# Substitutions in an antibody Fv directed at Hfq

A phenylalanine on a strand of Hfq, an RNA-binding protein from Bacillota, was the most distinctive residue of the site studied here. In the starting antibody Fv, the heavy chain (HC) gathered around its ring, while the light chain (LC) reached a neighbouring loop and a short helix. All structures were computed, and every statement about binding rested on a prediction of the interface, not on a measurement.

Target sequence: MSKSINIQDTFLNHLRKDSVPVTVYLTNGFQIRGVVRAFDNFTIVIESEGRQQMIYKHAISTFTPQRSISLMPDSGAES

Starting design: VH: EVTLKESGPALVKPTQTLTLTCTFSGFSLDTTLYAVGWIRQPPGKALEWLANIFPNHPPLYNPSLKNRLTISKDTSKNQVVLTMTNMDPVDTATYYCARYEAVYRAVWGQGTMVTVSS VL: DIQMTQSPSSLSASVGDRVTITCLASEDIYLFLAWYQQKPGKAPKLLIYAASNLESGVPSRFSGSGSGTDYTLTISSLQPEDFATYYCQQGLRPPFTFGGGTKVEIK

The predicted pose of the binder on its target:
Amino acid sequence: MSKSINIQDTFLNHLRKDSVPVTVYLTNGFQIRGVVRAFDNFTIVIESEGRQQMIYKHAISTFTPQRSISLMPDSGAES
Amino acid sequence: EVTLKESGPALVKPTQTLTLTCTFSGFSLDTTLYAVGWIRQPPGKALEWLANIFPNHPPLYNPSLKNRLTISKDTSKNQVVLTMTNMDPVDTATYYCARYEAVYRAVWGQGTMVTVSS
Amino acid sequence: DIQMTQSPSSLSASVGDRVTITCLASEDIYLFLAWYQQKPGKAPKLLIYAASNLESGVPSRFSGSGSGTDYTLTISSLQPEDFATYYCQQGLRPPFTFGGGTKVEIK
């Protein structure tokens, strides 16, 4: 039983799991450099400079990880 | 305690350039948590956002005024400077500086009244 | 540009009344809304940020609600010191527009 790939969830989950540093560019001009701690369908929690901030995904212009990550899920269900 | 104080001329003649300084304390522009902005209010009228300056990237300007506005900072002095060219009597207003955070909540200075007349 | 339509432009009410002020954004602003109180001759003072969060030191009779395009400031029991003009501001993207203001007068 394979699941369809959700590229956004796979991307965010990788960033969260590995504490990959990211830069989040908001539509209001603020940059937040930090680590993804949580997310759901609508929001992302970023920890930056000792503070956590919940940000709506629609308020994000650009989301830049410090390093490249794999977008393909780790599929142990291939049989 | 966070404070911001605006300083500059009370009277400017038409066509002259206005220079306003915001001197602040209780926070710094050396982190990505804060920005400093300018807002104005003509007598008896609504508030109008002018510009924001950030620690580590280019400023944002109100598009209706961007050809006339320049904002700069001196982080070591805790100062932000707004310059507005080609002043006109319609630019008569109280000018405020304010500290903003990402959720766009602001702490305001007291404001400084600028009158533009011959 | 995101337009903020604030209503009413003025109102008159008695001490103890419940007062409701609304801001309608021309597009979804995802809770990037602040409410400010301004008394004559004074700078605006933050009441509510992120649509519903009460700023420290602000009396609990003030509350904010709403989502999407429709936002509301409520004063549950109007006091004499609440005579002021109230403004909303969207903080999602520039230009960071304000509503036109609501002047609250105490009868």

Numbering is sequential along each chain, and residues labelled HC or LC belong to the binder. Each mutant was made from, and compared with, the best design so far, termed the baseline.

## Glycine in place of HC Tyr100 and aspartate in place of LC Phe32

The binder with these substitutions was predicted to bind far more weakly than the starting design, which remained the baseline. HC Tyr100 had rested against Hfq Phe30, and LC Phe32 against Hfq Ala59. The mutant could not be placed reliably on the target, so the loss of aromatic packing was only a plausible explanation.

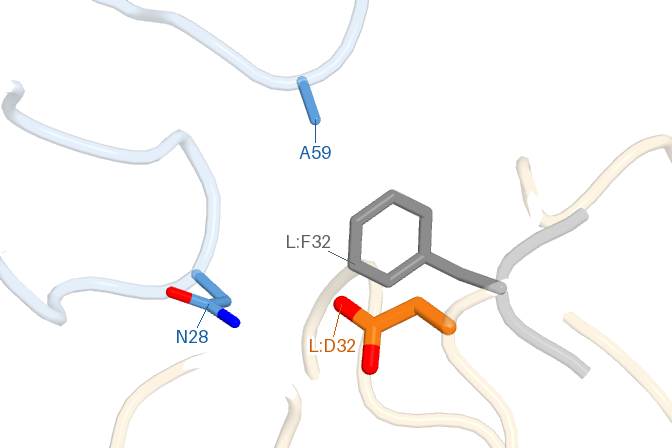
Aspartate in place of LC Phe32 near Hfq Asn28 and Ala59, with the old side chain gray, the new one orange and target residues blue. In every panel, a dashed line is a polar contact in that particular model; only those that persist from model to model count as bonds in the text.

## Aspartate in place of HC Glu101 and tyrosine in place of LC Phe32

Put simply, this pair made the modelled binder hold Hfq more tightly, and both substitutions entered the baseline. The shorter HC Asp101 gave up a salt bridge to Hfq Arg51 and only grazed Phe30, while LC Tyr32 preserved the contact with Hfq Ala59. The salt bridge thus appeared dispensable, although the contacts did not explain the gain.

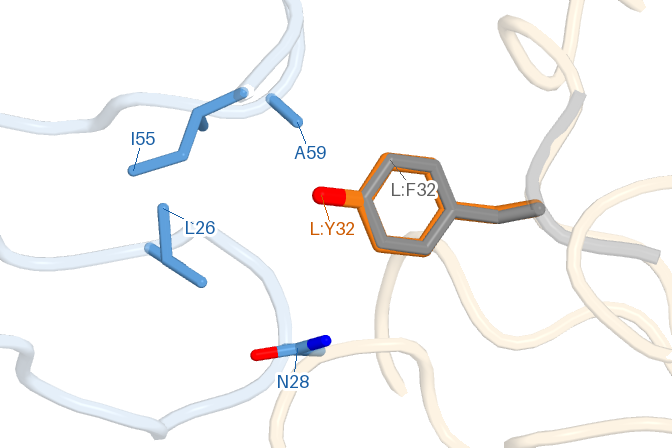
Tyrosine in place of LC Phe32, with Hfq Leu26, Asn28, Ile55 and Ala59.

## Serine in place of HC Asp101

This substitution was predicted to be detrimental to binding and was not retained. Serine, like aspartate, only brushed Hfq Phe30, but the adjacent HC Tyr100 lost its contact with that ring. Aspartate may therefore have helped indirectly, by shaping CDR-H3.

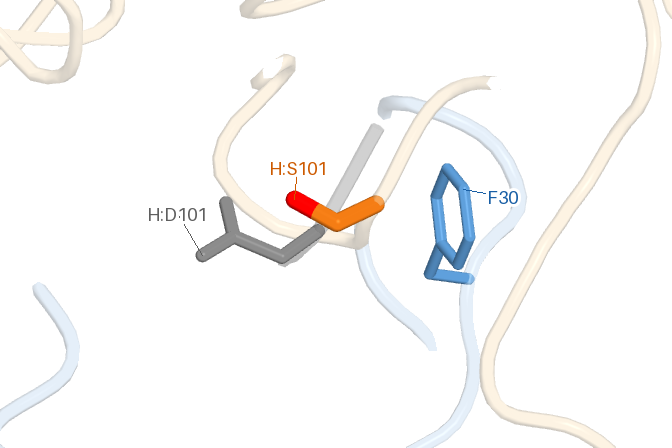
Serine in place of HC Asp101, with Hfq Phe30.

## Histidine in place of LC Phe96

The mutant bearing this histidine performed about like the baseline in the predictions, and phenylalanine stayed. Either ring lay against Hfq Asn28, which HC Tyr104 now also reached. The position seemed to tolerate a more polar ring.

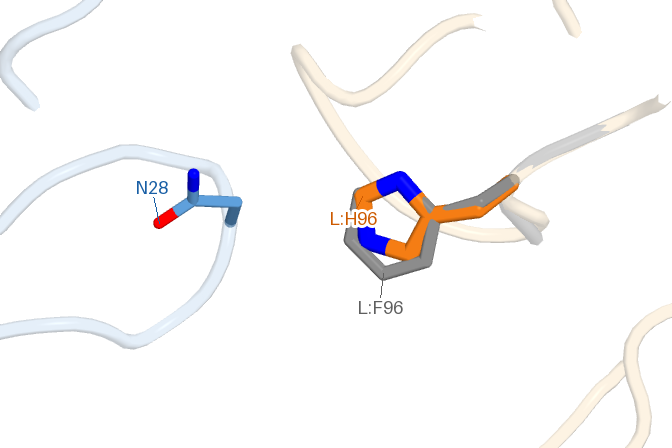
Histidine in place of LC Phe96, with Hfq Asn28.

## Tryptophan in place of LC Tyr30

With tryptophan here, predicted affinity worsened, and the baseline stood. Tyrosine had contacted Hfq His58, whereas the larger indole met both Tyr56 and His58. The broader contact offered no evident reason for the decline.

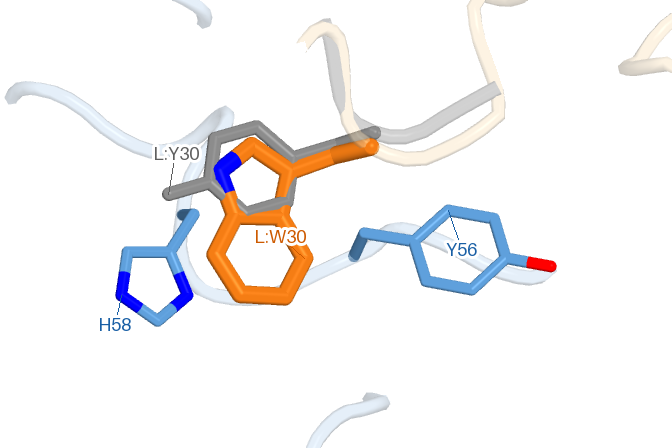
Tryptophan in place of LC Tyr30, with Hfq Tyr56 and His58.

## Aspartate in place of LC Arg93

The aspartate mutant was expected to bind more loosely than the baseline and was set aside. Arginine had lain against Hfq Thr27, which aspartate scarcely reached, and HC His57 lost its hydrogen bond to the backbone of Hfq Gly29. Either the shorter side chain or the reversed charge could have been responsible.

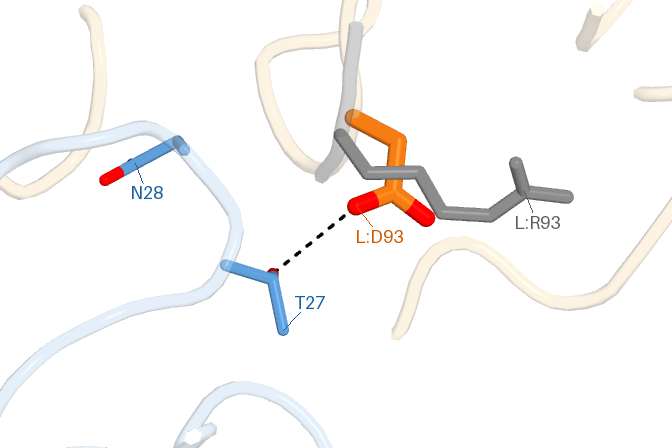
Aspartate in place of LC Arg93, with Hfq Thr27 and Asn28.

## Phenylalanine in place of HC Asp101 and tryptophan in place of LC Leu31

The binder with both aromatic residues fell short of the baseline in computed binding, and neither was kept. HC Phe101 only skimmed Hfq Phe30 and Gln53, while LC Trp31 retained leucine's contact with Hfq Tyr56 and added Phe42. Losing aspartate may again have mattered, but the effects were not separated.

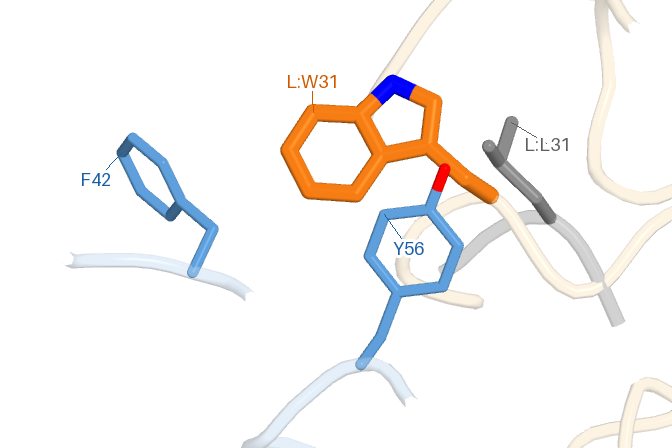
Tryptophan in place of LC Leu31, with Hfq Phe42 and Tyr56.

## Isoleucine in place of HC Ala102

In short, isoleucine left the modelled binder holding Hfq much as before, and it was not adopted. It maintained alanine's backbone hydrogen bond to Hfq Asn28 and contacts with Phe30 and Ile32, and extended to Leu26 and Gln53. There was apparently room for a larger residue, but little reward for hydrophobic bulk alone.

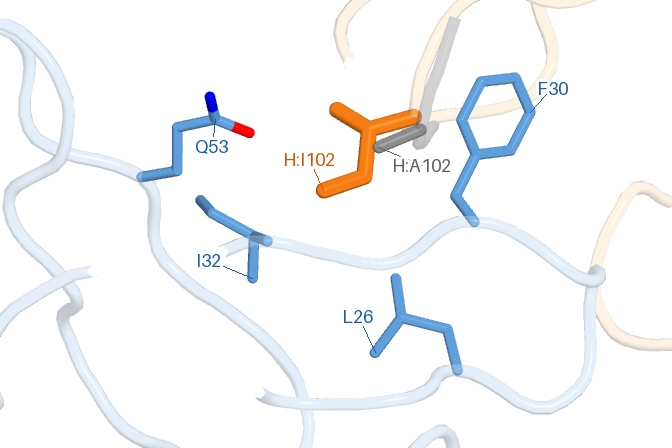
Isoleucine in place of HC Ala102, with Hfq Leu26, Phe30, Ile32 and Gln53.

## Tyrosine in place of HC Thr32 and asparagine in place of HC Ala102

These substitutions were predicted to benefit binding, and the mutant became the baseline. HC Tyr32 spanned Hfq Gln31 and Arg33, where threonine had met only Gln31. HC Asn102 preserved alanine's contacts and added a hydrogen bond to Hfq Gln53, a natural partner for an amide. Either the wider coverage of the strand or the new polar pairing could have supplied the gain.

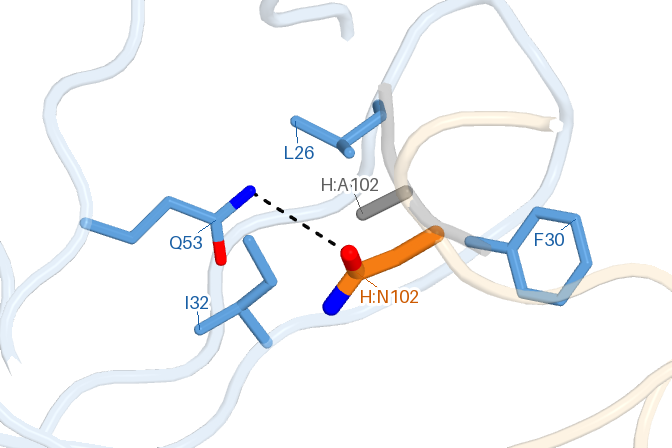
Asparagine in place of HC Ala102, with Hfq Leu26, Phe30, Ile32 and Gln53.

## Lysine in place of LC Arg93

The mutant bearing lysine was computed to perform much like the baseline, so arginine remained. Both residues leaned on Hfq Thr27. Together with the aspartate result, this suggested that length or positive charge mattered more than the guanidinium group itself.

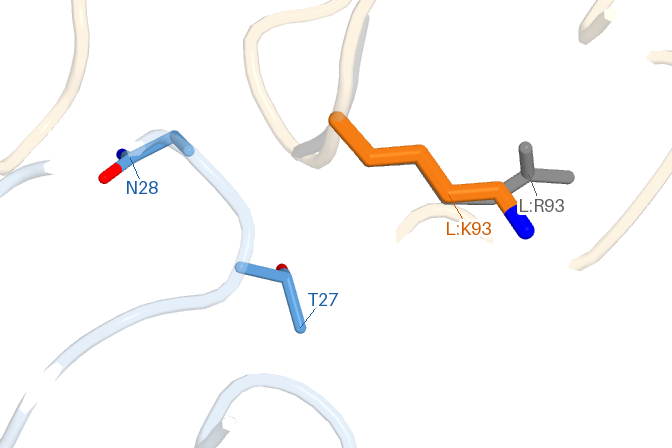
Lysine in place of LC Arg93, with Hfq Thr27 and Asn28.

## Isoleucine in place of HC Tyr100 and methionine in place of HC Tyr104

With this pair, predicted affinity was roughly maintained, and the baseline was unchanged. HC Ile100 still met Hfq Phe30, but HC Met104 had no persistent target contact, and LC Gly91 lost its backbone hydrogen bond to Hfq Asn28. Neither tyrosine ring seemed essential for enclosing Hfq Phe30.

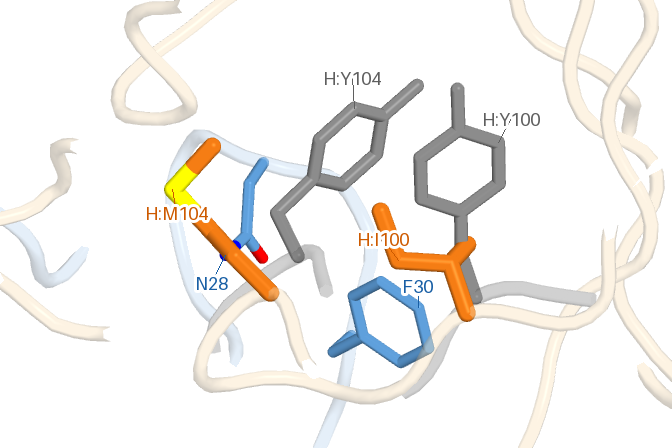
Isoleucine in place of HC Tyr100 and methionine in place of HC Tyr104, with Hfq Asn28 and Phe30.

## Asparagine in place of HC Tyr100 and phenylalanine in place of LC Tyr30

This mutant was expected to be a looser binder than the baseline and was dropped. HC Asn100 stayed against Hfq Phe30, while LC Phe30 kept the contact with Hfq His58 but lost Tyr56. A polar amide may have suited the target's phenyl ring poorly, or the missing LC hydroxyl may have mattered.

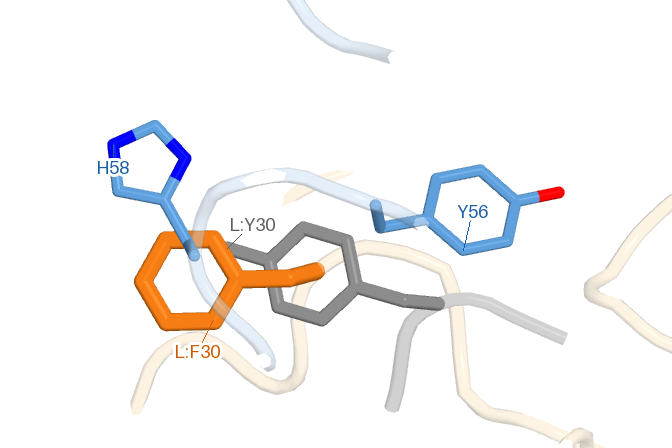
Phenylalanine in place of LC Tyr30, with Hfq Tyr56 and His58.

## Phenylalanine in place of HC Tyr32 and isoleucine in place of LC Gly91

The binder with these substitutions was predicted to underperform the baseline and was not carried forward. HC Phe32 still covered Hfq Gln31 and Arg33, but LC Ile91 lost glycine's backbone hydrogen bond to Hfq Asn28. Although LC Tyr30 gained a hydrogen bond to Hfq His58, HC Asn102 lost its bonds to Hfq Asn28 and Gln53 and its contact with Ile32. Crowding by isoleucine was a plausible, unisolated cause.

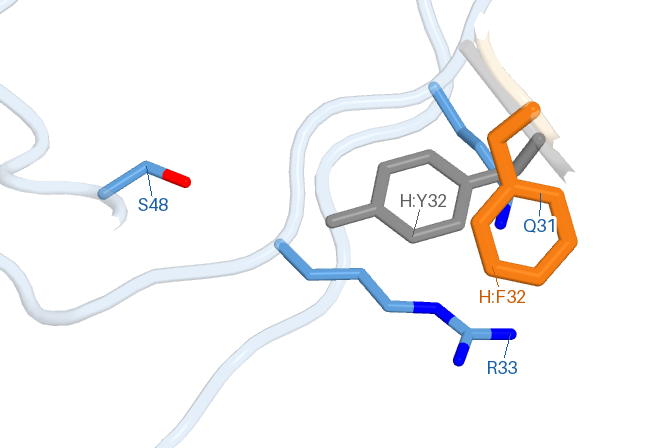
Phenylalanine in place of HC Tyr32, with Hfq Gln31, Arg33 and Ser48.

## Valine in place of HC Ala35 and methionine in place of LC Tyr32

Put simply, this pair made the modelled binder hold Hfq far less tightly, and it was rejected. HC Val35 met Hfq Phe30 as alanine had, whereas LC Met32 lost the contact with Hfq Ala59 and only grazed Asn28. Removal of the ring, extra bulk beside Hfq Phe30, or both could have caused the loss.

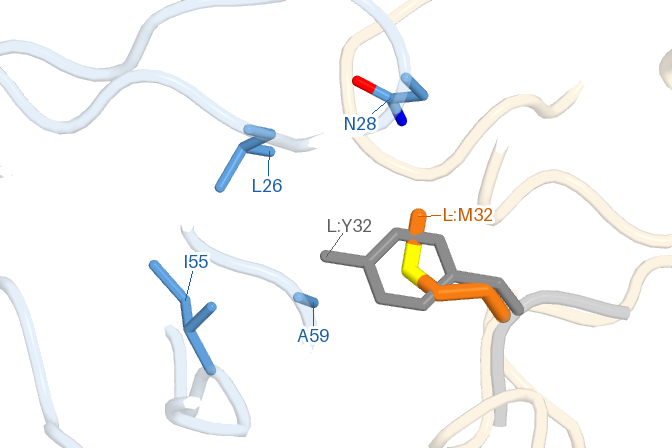
Methionine in place of LC Tyr32, with Hfq Leu26, Asn28, Ile55 and Ala59.

## Glycine in place of HC Leu33 and phenylalanine in place of HC Tyr100

These substitutions were predicted to be about neutral for binding and were not retained. HC residue 33 was marginal to Hfq Phe30 before and after, and HC Phe100 preserved tyrosine's contact with that ring. Neither the leucine side chain nor the hydroxyl appeared to contribute much.

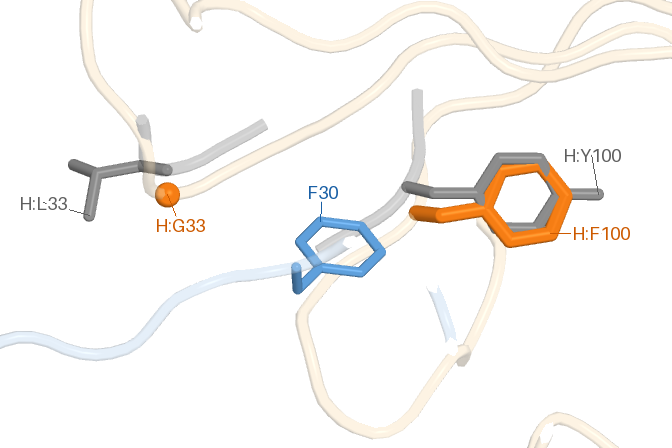
Phenylalanine in place of HC Tyr100 and glycine in place of HC Leu33, with Hfq Phe30.

## Asparagine in place of HC Pro59

The mutant bearing this asparagine outperformed the baseline in predicted binding and replaced it. Neither residue made lasting contact with Hfq, so the contacts left the gain unexplained. Releasing proline's backbone constraint may have let CDR-H2 settle differently.

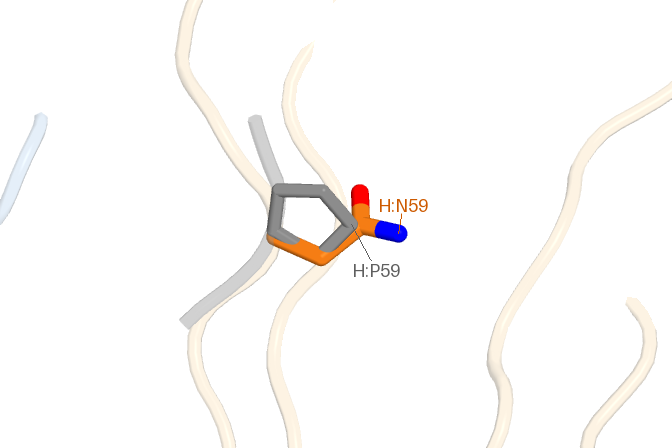
Asparagine in place of HC Pro59, with no Hfq residue near enough to be drawn.

## Glutamine in place of HC Ala35 and tyrosine in place of HC His57

With this pair, computed affinity worsened greatly, and the baseline stood. HC Tyr57 lay against Hfq Gly29 as histidine had. HC Gln35 still met Hfq Phe30 and added a hydrogen bond to the Asn28 backbone, but HC Asn102 lost its own bond to Hfq Asn28 and its contact with Ile32. The longer glutamine may have displaced CDR-H3.

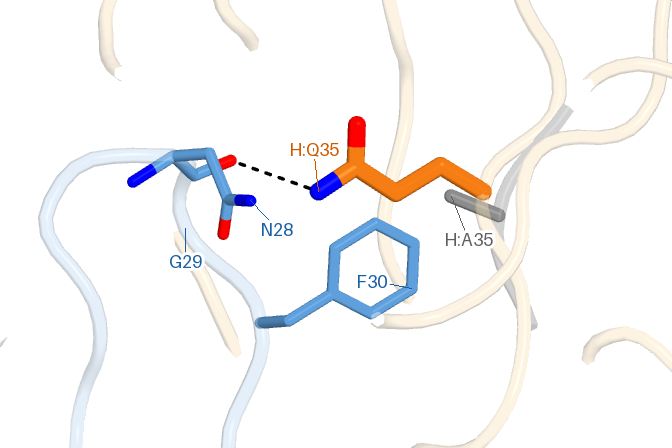
Glutamine in place of HC Ala35, with Hfq Asn28, Gly29 and Phe30.

## Isoleucine in place of HC Tyr34 and aspartate in place of LC Tyr32

This mutant was expected to bind far more loosely than the baseline and was discarded. HC residue 34 remained peripheral to Hfq Phe30, while LC Asp32 lost Hfq Ala59 and found no stable partner. Elsewhere, HC Tyr32 exchanged its contact with Hfq Gln31 for hydrogen bonds to Ser48 and the Arg33 backbone, HC His57 shifted from Hfq Gly29 to Gln31, and HC Tyr100 left Hfq Phe30. A carboxylate facing a nonpolar surface may have unsettled the interface, although the HC substitution could also have contributed.

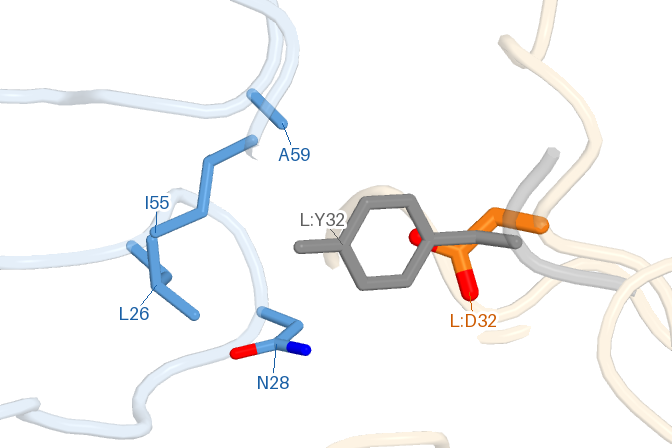
Aspartate in place of LC Tyr32, with Hfq Leu26, Asn28, Ile55 and Ala59.

## The design combining HC Tyr32, Asn59, Asp101 and Asn102 with LC Tyr32

The best design carried these five substitutions and was predicted to bind far better than the starting Fv, with moderate confidence in its modelled interface.

Final design: VH: EVTLKESGPALVKPTQTLTLTCTFSGFSLDTYLYAVGWIRQPPGKALEWLANIFPNHPNLYNPSLKNRLTISKDTSKNQVVLTMTNMDPVDTATYYCARYDNVYRAVWGQGTMVTVSS VL: DIQMTQSPSSLSASVGDRVTITCLASEDIYLYLAWYQQKPGKAPKLLIYAASNLESGVPSRFSGSGSGTDYTLTISSLQPEDFATYYCQQGLRPPFTFGGGTKVEIK

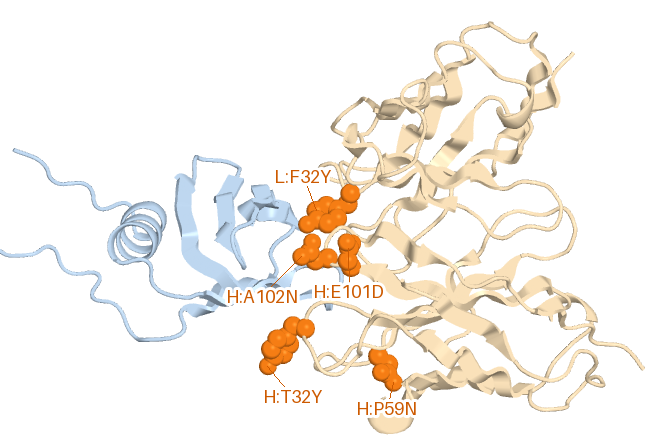
The final complex, with Hfq pale blue, the binder pale orange and side chains that differ from the start as orange spheres.

Overall, the predictions favored a binder that enclosed Hfq Phe30 and held the Thr27–Asn28 loop through backbone hydrogen bonds from HC Asn102, LC Gly91 and LC Leu92. Around the target's ring, which HC Phe54 also contacted, they favored a small residue at HC 35 and an aromatic or hydrophobic one at HC 100. Tyrosine at HC 32 and a hydrogen-bonding amide at HC 102 were favored as a pair, while HC Asp101 and Asn59 were preferred despite little or no direct contact. On the light chain, the preference was for tyrosines at LC 30 and 32, against the Hfq helix, and a long, basic residue at LC 93.

The predictions disfavored removing the ring at LC 32 and enlarging HC Ala35 or LC Gly91, although these lessons came only from paired substitutions. Tryptophan at LC 30, aspartate at LC 93 and serine at HC 101 were each disfavored alone. Added contacts did not reliably improve predicted binding, particularly when HC Asn102 lost its hold on Hfq Asn28.